# Mutating a nanobody against ribosomal silencing factor RsfS

The target was ribosomal silencing factor RsfS from Bacteroidota: MVKTVKDPLVSKLTKALKSKKAQNILVLDMRETGQNVCDFFIICHGTSGVQAQGIAENSIRELRKEEGFKPIQVEGLANAEWILVDYGNVVAHIFREDMREFFRLEDLWADAKITTV

The starting nanobody, numbered sequentially along its chain, was: QVQLVESGGGLVQAGGSLRLSCAASGFTDVIYVMGWYRQAPGKQRELVAAITLRGNTLYGDSVKGRFTISRGNAKNTVYLQMNSLSVEDTAVYYCARGGLFGVRSLDESDFKYWGQGTQVTVSS

Folding the sequences together gives this model.
């Protein structure tokens, strides 16, 4: 059983999120949960919609420029309440803080192994 | 087929209370957001309250402290307890539901499913 995250995309994405001061970054390992959504969720927040949007835009730009990772889909960027950046096997969720507290996405996956970054 | 049915609306005197119910049927998703919205004549539809499947809630500023959203024992029903009603609460109240991954905001446009509405009229 793997307890640490060893996915290169997860590592580079969390680094990019940290560089823009994303708060409370969690990596949820979804591989053993019996859910076929993806391999990993990354969940974090900004303290405002503007910060959340900036975090998401920076991470997309850095991963595309430096490693050639392109998202399949980006949702929620304009409203910046809950931003989803879908890379296929890894999905990043960047929330505005109050929306993170309302949705509590990480609590829905009790079987996921959680790593704090 | 999916359906949302509101009930409990009616005429009430200012200072009074009403309890609205929204019964959901036919839905297969178990991870959802439900909310109450209202629309007064000549105004835009506005959020009253929202609740997640885990019971987390959020309220519009004009109803905080007076209204309470909750889930029923059957878990397919959402309630809105409305206390200390005033004439400004007069509106058609709508129940709304969206799957968790289909809702990125509490803006009304993010909700796919709506009930027909129930009228609440508050007289002075």
């Amino acid at each position: 059983m793997v307890k640490t995250v060893k996915d290169p995309l997860v590592s580079k994405l969390t680094k990019a999120l940290k560089s823009k001061k994303a708060q409370n970054i969690l990596v949820l390992d979804m591989r053993e949960t019996g859910q076929n959504v993806c391999d990993f969720f990354i969940i974090c927040h900004g303290t405002s919609g503007v910060q959340a949007q900036g975090i998401a835009e920076n991470s997309i730009r850095e991963l595309r420029k430096e490693e050639g990772f392109k998202p399949i889909q980006v949702e929620g960027l304009a409203n910046a309440e809950w931003i989803l950046v879908d890379y296929g096997n890894v999905v990043a969720h960047i929330f505005r803080e109050d929306m993170r507290e309302f949705f509590r996405l990480e609590d829905l996956w009790a079987d996921a192994k959680i790593t704090t970054v | 087929q999916v359906q949302l049915v509101e009930s409990g609306g009616g005429l009430v005197q200012a200072g009074g209370s009403l309890r609205l119910s929204c019964a959901a049927s036919g839905f297969t998703d178990v991870i959802y957001v439900m909310g109450w919205y209202r629309q007064a004549p000549g105004k835009q539809r506005e959020l009253v309250a929202a609740i997640t499947l885990r019971g987390n809630t959020l309220y519009g500023d004009s109803v905080k402290g007076r209204f309470t959203i909750s889930r029923g024992n059957a878990k397919n029903t959402v309630y809105l307890q409305m206390n200390s009603l005033s004439v400004e609460d007069t509106a058609v109240y709508y129940c709304a539901r969206g799957g968790l991954f289909g809702v990125r905001s509490l803006d009304e446009s993010d909700f796919k499913y709506w009930g027909q509405g129930t009228q609440v009229t508050v007289s002075s």

All structures and outcomes here were computed rather than measured, so real binding may differ.

## L53→D and L106→Y

The first mutant put a charge in the nanobody's CDR2 with L53→D and an aromatic ring in CDR3 with L106→Y. The starting design, our baseline, had no reliable placement on RsfS, so neither leucine had assignable contacts. The predicted consequence for complex formation was a loss. The mutant's placement was also uncertain, leaving no structural explanation.

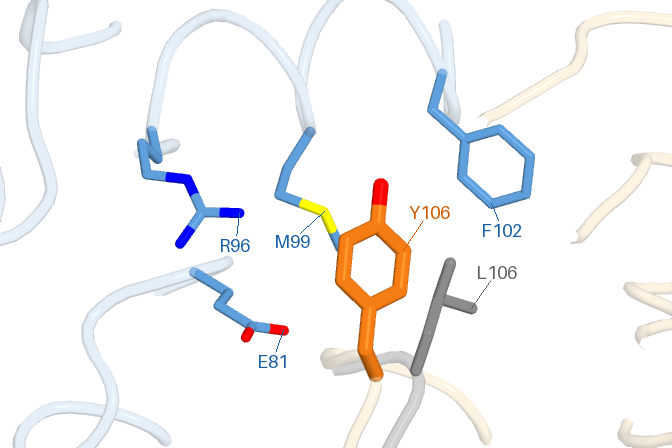
L106→Y near target E81, R96, M99 and F102, with the old side chain gray, the new one orange and target residues blue. The close-ups each come from a single predicted structure, whose polar contacts are dashed; a bond that most other predictions lack is treated as absent in the text.

## N56→T and V103→Y

N56→T introduced a branched side chain in CDR2, and V103→Y enlarged one in CDR3; neither original residue had known partners. The computed verdict was reduced binding. No dependable pose emerged to show why.

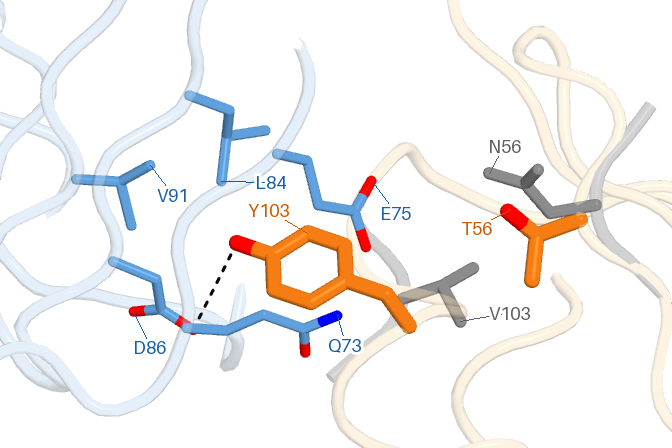
V103→Y and N56→T, with the old binder overlaid on the new pose, near target Q73, E75, L84, D86 and V91.

## T28→I and L58→K

T28→I removed a CDR1 hydroxyl, and L58→K made a hydrophobic CDR2 position cationic. Against the baseline, the pair lowered predicted affinity. Contacts were unresolved both before and after.

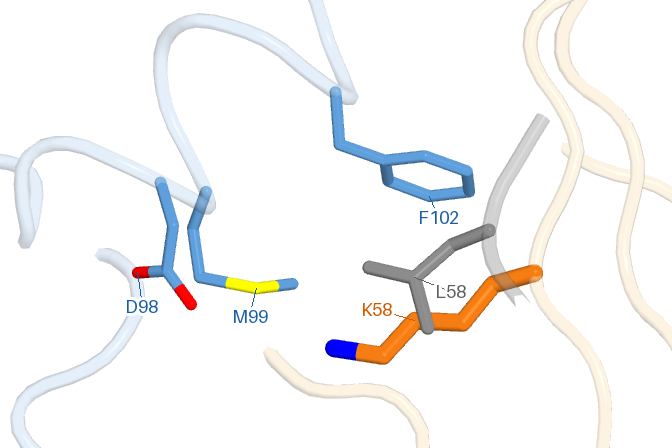
L58→K beside target D98, M99 and F102.

## L58→N and F101→Y

L58→N placed a neutral amide in CDR2, while F101→Y added a hydroxyl to a CDR3 ring. This mutant was expected to bind less strongly than the baseline. It had no settled pose, although both losses involving L58 were compatible with a preference for leucine there.

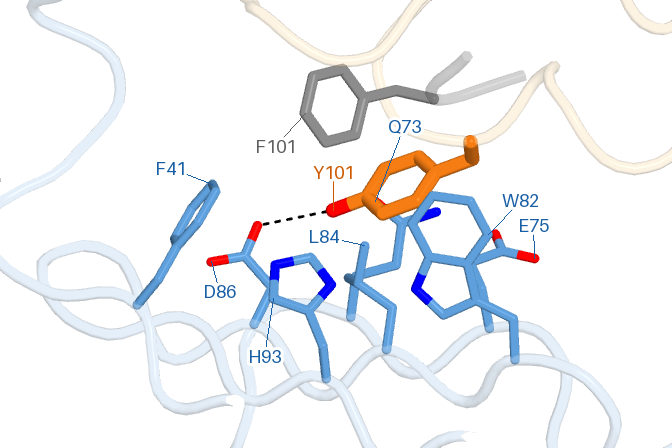
F101→Y among target residues including F41, W82, L84 and H93.

## A50→W and S105→H

A50→W in CDR2 and S105→H in CDR3 replaced small side chains with rings. For complex formation, the modelled result was a loss. The bulk may have been hard to accommodate, but no trustworthy geometry supported that inference.

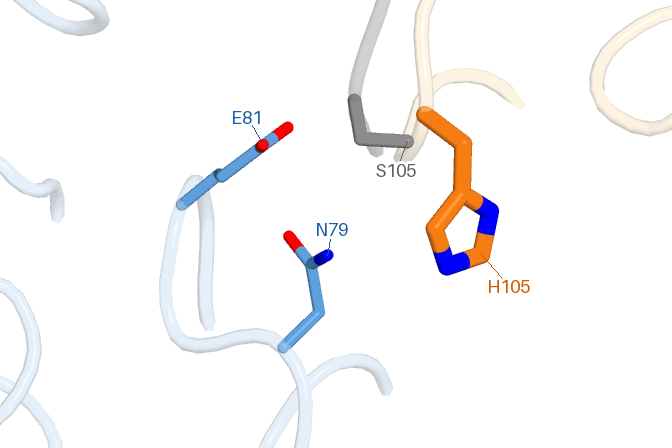
S105→H beside target N79 and E81.

## T52→N and F101→Y

F101→Y in CDR3 was now paired with T52→N, which put an amide in CDR2. The prediction came down on the side of reduced binding. The docking remained ambiguous, and the tyrosine, never tested alone, could not be singled out.

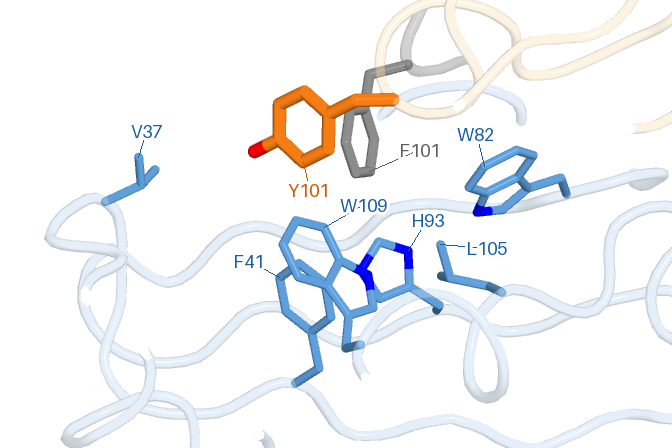
F101→Y near target residues including F41, W82, L105 and W109.

## I51→L and F101→I

I51→L shifted a side-chain branch in CDR2, and F101→I made the CDR3 aromatic aliphatic. Relative to the baseline, expected affinity fell. Neither complex was defined well enough to suggest a cause.

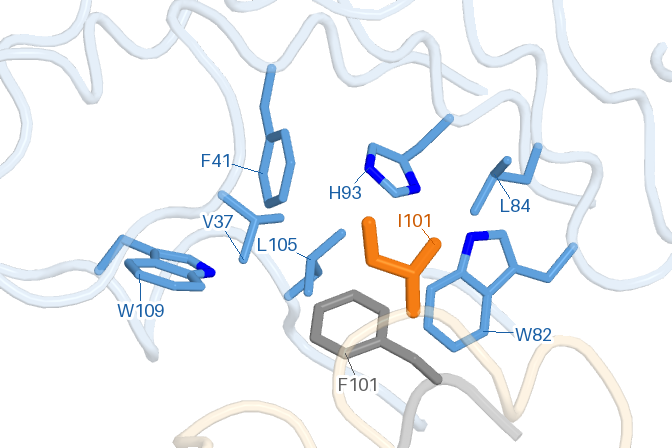
F101→I among target residues including V37, F41, W82, L84 and L105.

## T52→V and L106→V

T52→V exchanged a hydroxyl for a methyl in CDR2, and L106→V shortened a CDR3 side chain. The mutant was modelled as binding more weakly than the baseline, again without interpretable contacts.

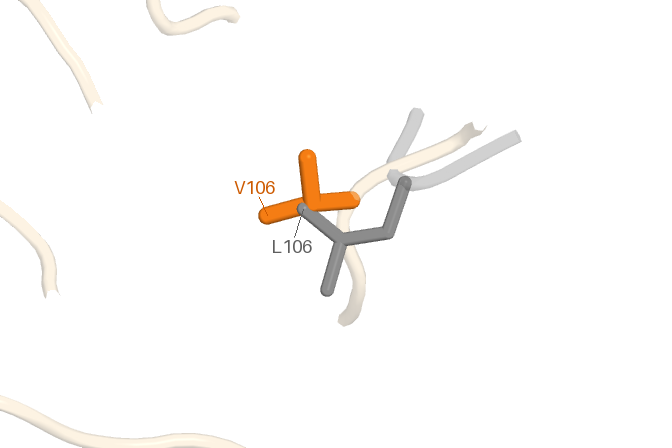
L106→V, with the old binder overlaid on the new pose and no target residue close enough to draw.

## N56→Q and F101→L

N56→Q lengthened the CDR2 amide by one carbon, and F101→L replaced the CDR3 ring with a smaller hydrophobe. The computed effect on complex formation was a loss. The orientation on RsfS stayed uncertain, and the starting design remained the baseline.

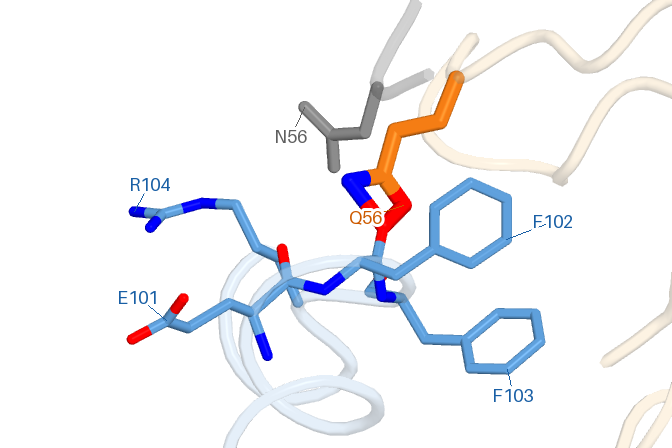
N56→Q beside target E101, F102, F103 and R104.

## V30→A and G99→D

V30→A trimmed CDR1, and G99→D gave a flexible CDR3 position an acidic side chain; neither old residue had assignable contacts. The predicted verdict was improved binding, and both mutations were carried forward.

The nanobody now had a well-defined pose, yet neither A30 nor D99 touched the target consistently. The effect may have been indirect, perhaps through a less flexible CDR3, but the two contributions could not be separated.

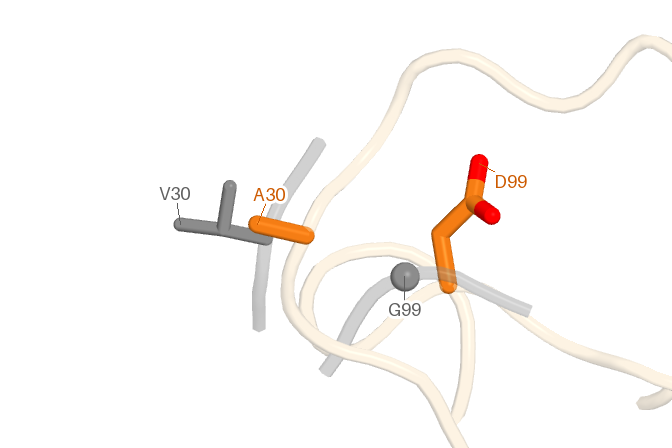
V30→A and G99→D, with no target residue near enough to show.

## N56→Y and L106→N

N56→Y replaced a CDR2 residue that hydrogen-bonded to the target F102 backbone and lay against target F102 and R104. L106→N replaced a CDR3 leucine that rested on target M99 and F102, its backbone hydrogen-bonded to target E81. Against the new baseline, predicted affinity dropped sharply.

The defined pose was lost. Tyrosine may have fitted the amide's site poorly, or asparagine may have been too polar for the leucine's hydrophobic patch.

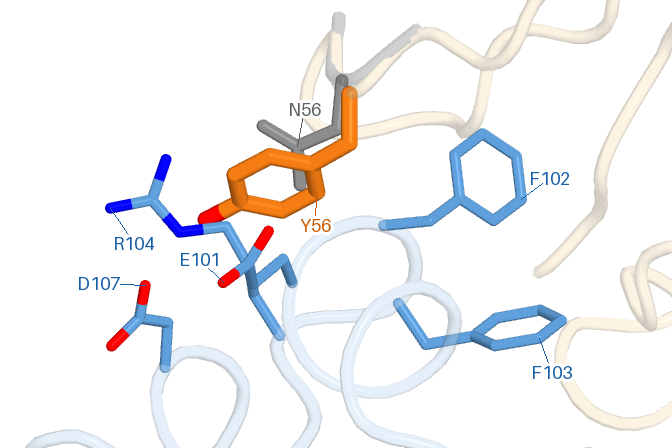
N56→Y, overlaid on the earlier pose, near target E101, F102, F103, R104 and D107.

## A50→T and T52→W

A50→T and T52→W enlarged two CDR2 residues that both sat against target F102. The mutant was expected to bind far less strongly than the baseline. It could no longer be placed reliably, suggesting there was little spare room around that phenylalanine.

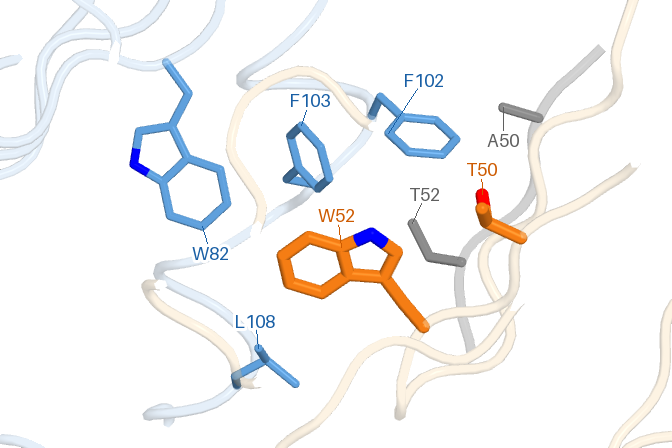
T52→W and A50→T near target W82, F102, F103 and L108.

## R104→I and S105→N

R104→I removed a CDR3 arginine that formed a salt bridge with target E75, contacted target G76 and W82, and shared a backbone hydrogen bond with W82. S105→N changed its neighbour, which touched target N79 and E81 and hydrogen-bonded to N79. The predicted consequence for complex formation was essentially no difference, and the baseline was kept.

I104 lay against target W82 and L84, while N105 touched N79 without the hydrogen bond. Binder F101 gained contact with target F41, and binder L106 with target F103. However, L106 lost its links to target E81 and M99, and binder V33 left target F102. New hydrophobic packing may have offset the lost interactions.

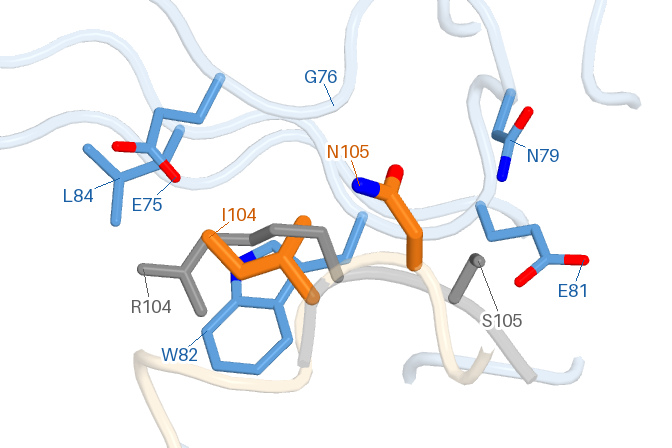
R104→I and S105→N beside target E75, G76, N79, E81, W82 and L84.

## L100→I and R104→M

L100→I and R104→M altered two CDR3 residues that touched target W82, the arginine also pairing with target E75. The modelled verdict was reduced binding.

I100 met target F103 instead of W82, and M104 contacted target W82 and L84 with no salt bridge. Since the previous mutant had tolerated losing that bridge, the altered branching at position 100 or a poorer methionine fit may have mattered.

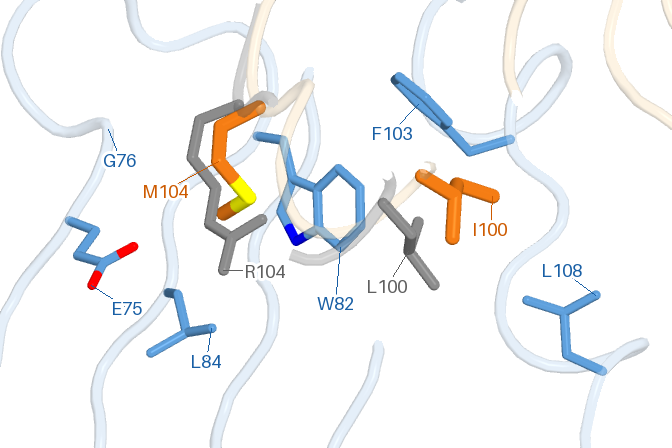
R104→M and L100→I near target E75, G76, W82, L84, F103 and L108.

## A30→T and F101→L

A30→T in CDR1 and F101→L in CDR3 changed two residues with no consistent target contact. The pair raised predicted affinity far above the baseline, and both were retained.

T30 stayed off the interface, L101 grazed target W82, L105 and L108, and binder R104 added packing against target E75. Leucine may have suited that hydrophobic surface, but such light contacts hardly explained so large a gain. F101→L had also appeared in an earlier loss alongside N56→Q, so context probably mattered.

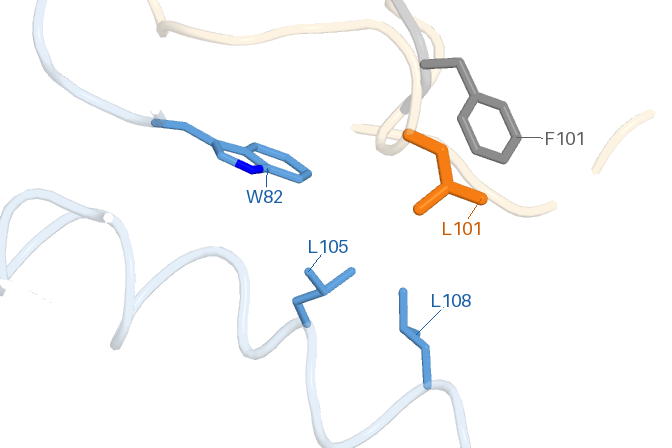
F101→L beside target W82, L105 and L108.

## A50→L and S105→A

A50→L enlarged the CDR2 residue facing target F102. S105→A removed the hydroxyl from the CDR3 serine that hydrogen-bonded to target N79 and touched target E81. The mutant was computed to bind much more weakly than the baseline.

No credible pose survived. The missing hydrogen bond may have contributed, but S105→N had lost it without a net penalty, making crowding at position 50 the likelier cause.

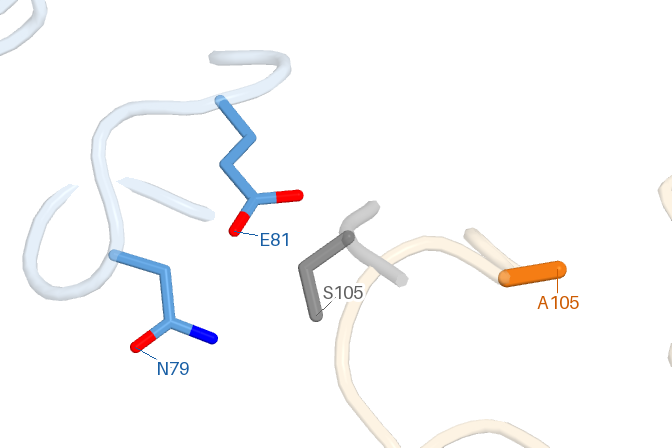
S105→A, overlaid on the earlier pose, beside target N79 and E81.

## N56→L and R104→N

N56→L removed the CDR2 amide that bonded to the target F102 backbone. R104→N shortened the CDR3 arginine that spanned target E75, G76, W82 and L84. The expected outcome for complex formation was a large loss.

The placement became uncertain. Leucine's side chain could not hydrogen-bond, and asparagine offered neither arginine's charge nor its long aliphatic stem, so either change could have been responsible.

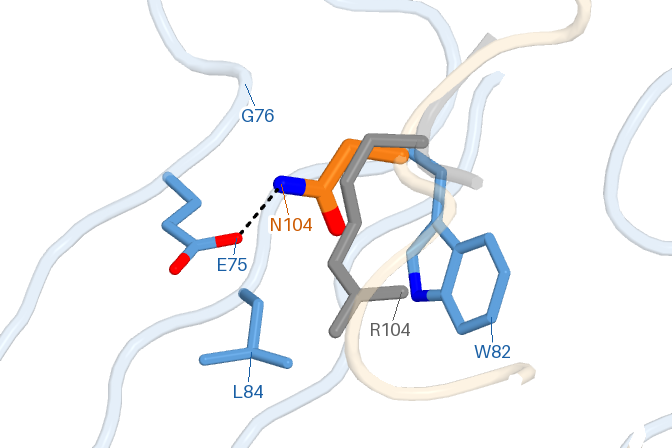
R104→N near target E75, G76, W82 and L84.

## I31→L and L53→S

I31→L moved a branch in CDR1, and L53→S made a CDR2 position small and polar; neither old residue engaged the target steadily. The computed verdict was improved binding, and both mutations were kept.

L31 brushed target L108, which binder L100 now also contacted, while S53 made no lasting contact. Closer packing around L108 was a plausible reason, though neither mutation was isolated.

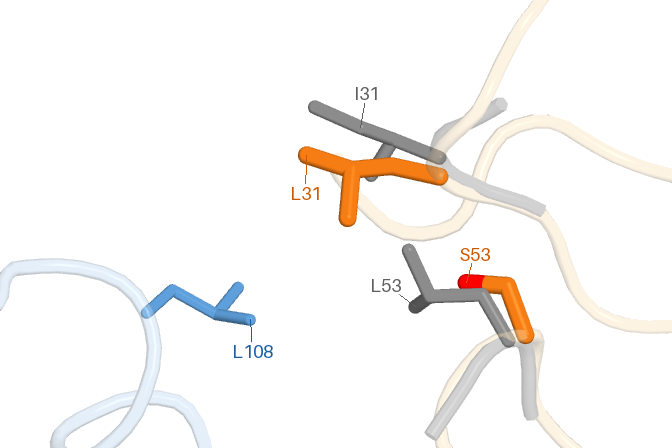
I31→L and L53→S with target L108.

## What the predictions favored

That last mutant was the best overall, with far better predicted binding than the start and a confidently modelled interface. Its net changes were V30→T, I31→L, L53→S, G99→D and F101→L.

Its sequence was: QVQLVESGGGLVQAGGSLRLSCAASGFTDTLYVMGWYRQAPGKQRELVAAITSRGNTLYGDSVKGRFTISRGNAKNTVYLQMNSLSVEDTAVYYCARGDLLGVRSLDESDFKYWGQGTQVTVSS

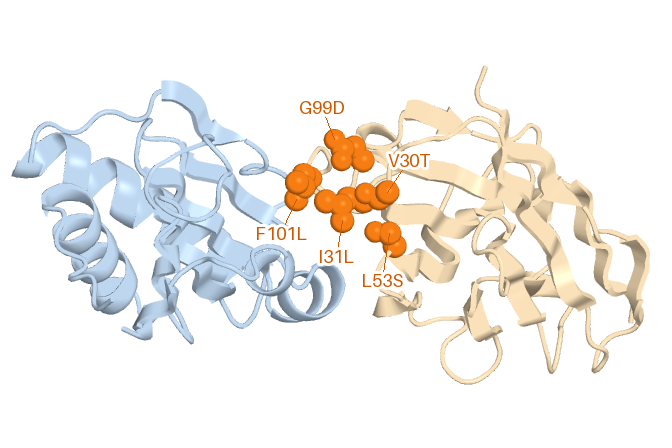
The whole final complex, with the target pale blue, the binder pale orange and side chains differing from the start as orange spheres.

The modelled interface centred on a hydrophobic helical patch of RsfS. Binder V33, A50, T52, N56, L58 and L106 surrounded target F102, with L58 and L106 also covering target M99. Binder V33, L100 and V103 met target F103, while binder R54 and L100 reached target L108. Polar links ran from binder N56 to the target F102 backbone, and from binder R104, S105 and L106 to target E75, N79 and E81 respectively.

The predictions favored small residues at binder positions 50 and 52, asparagine at 56, and leucines at 58, 100, 101 and 106. Position 104 appeared to need a side chain that could lie along target W82 and L84: arginine did so while adding a salt bridge, and isoleucine was tolerated alongside asparagine at 105. Bulk at 50 or 52, replacement of N56 and polar substitutes for the interface leucines all accompanied predicted losses, although paired mutations left each preference an inference. Every predicted gain left these central residues intact and changed loop positions with little or no direct target contact.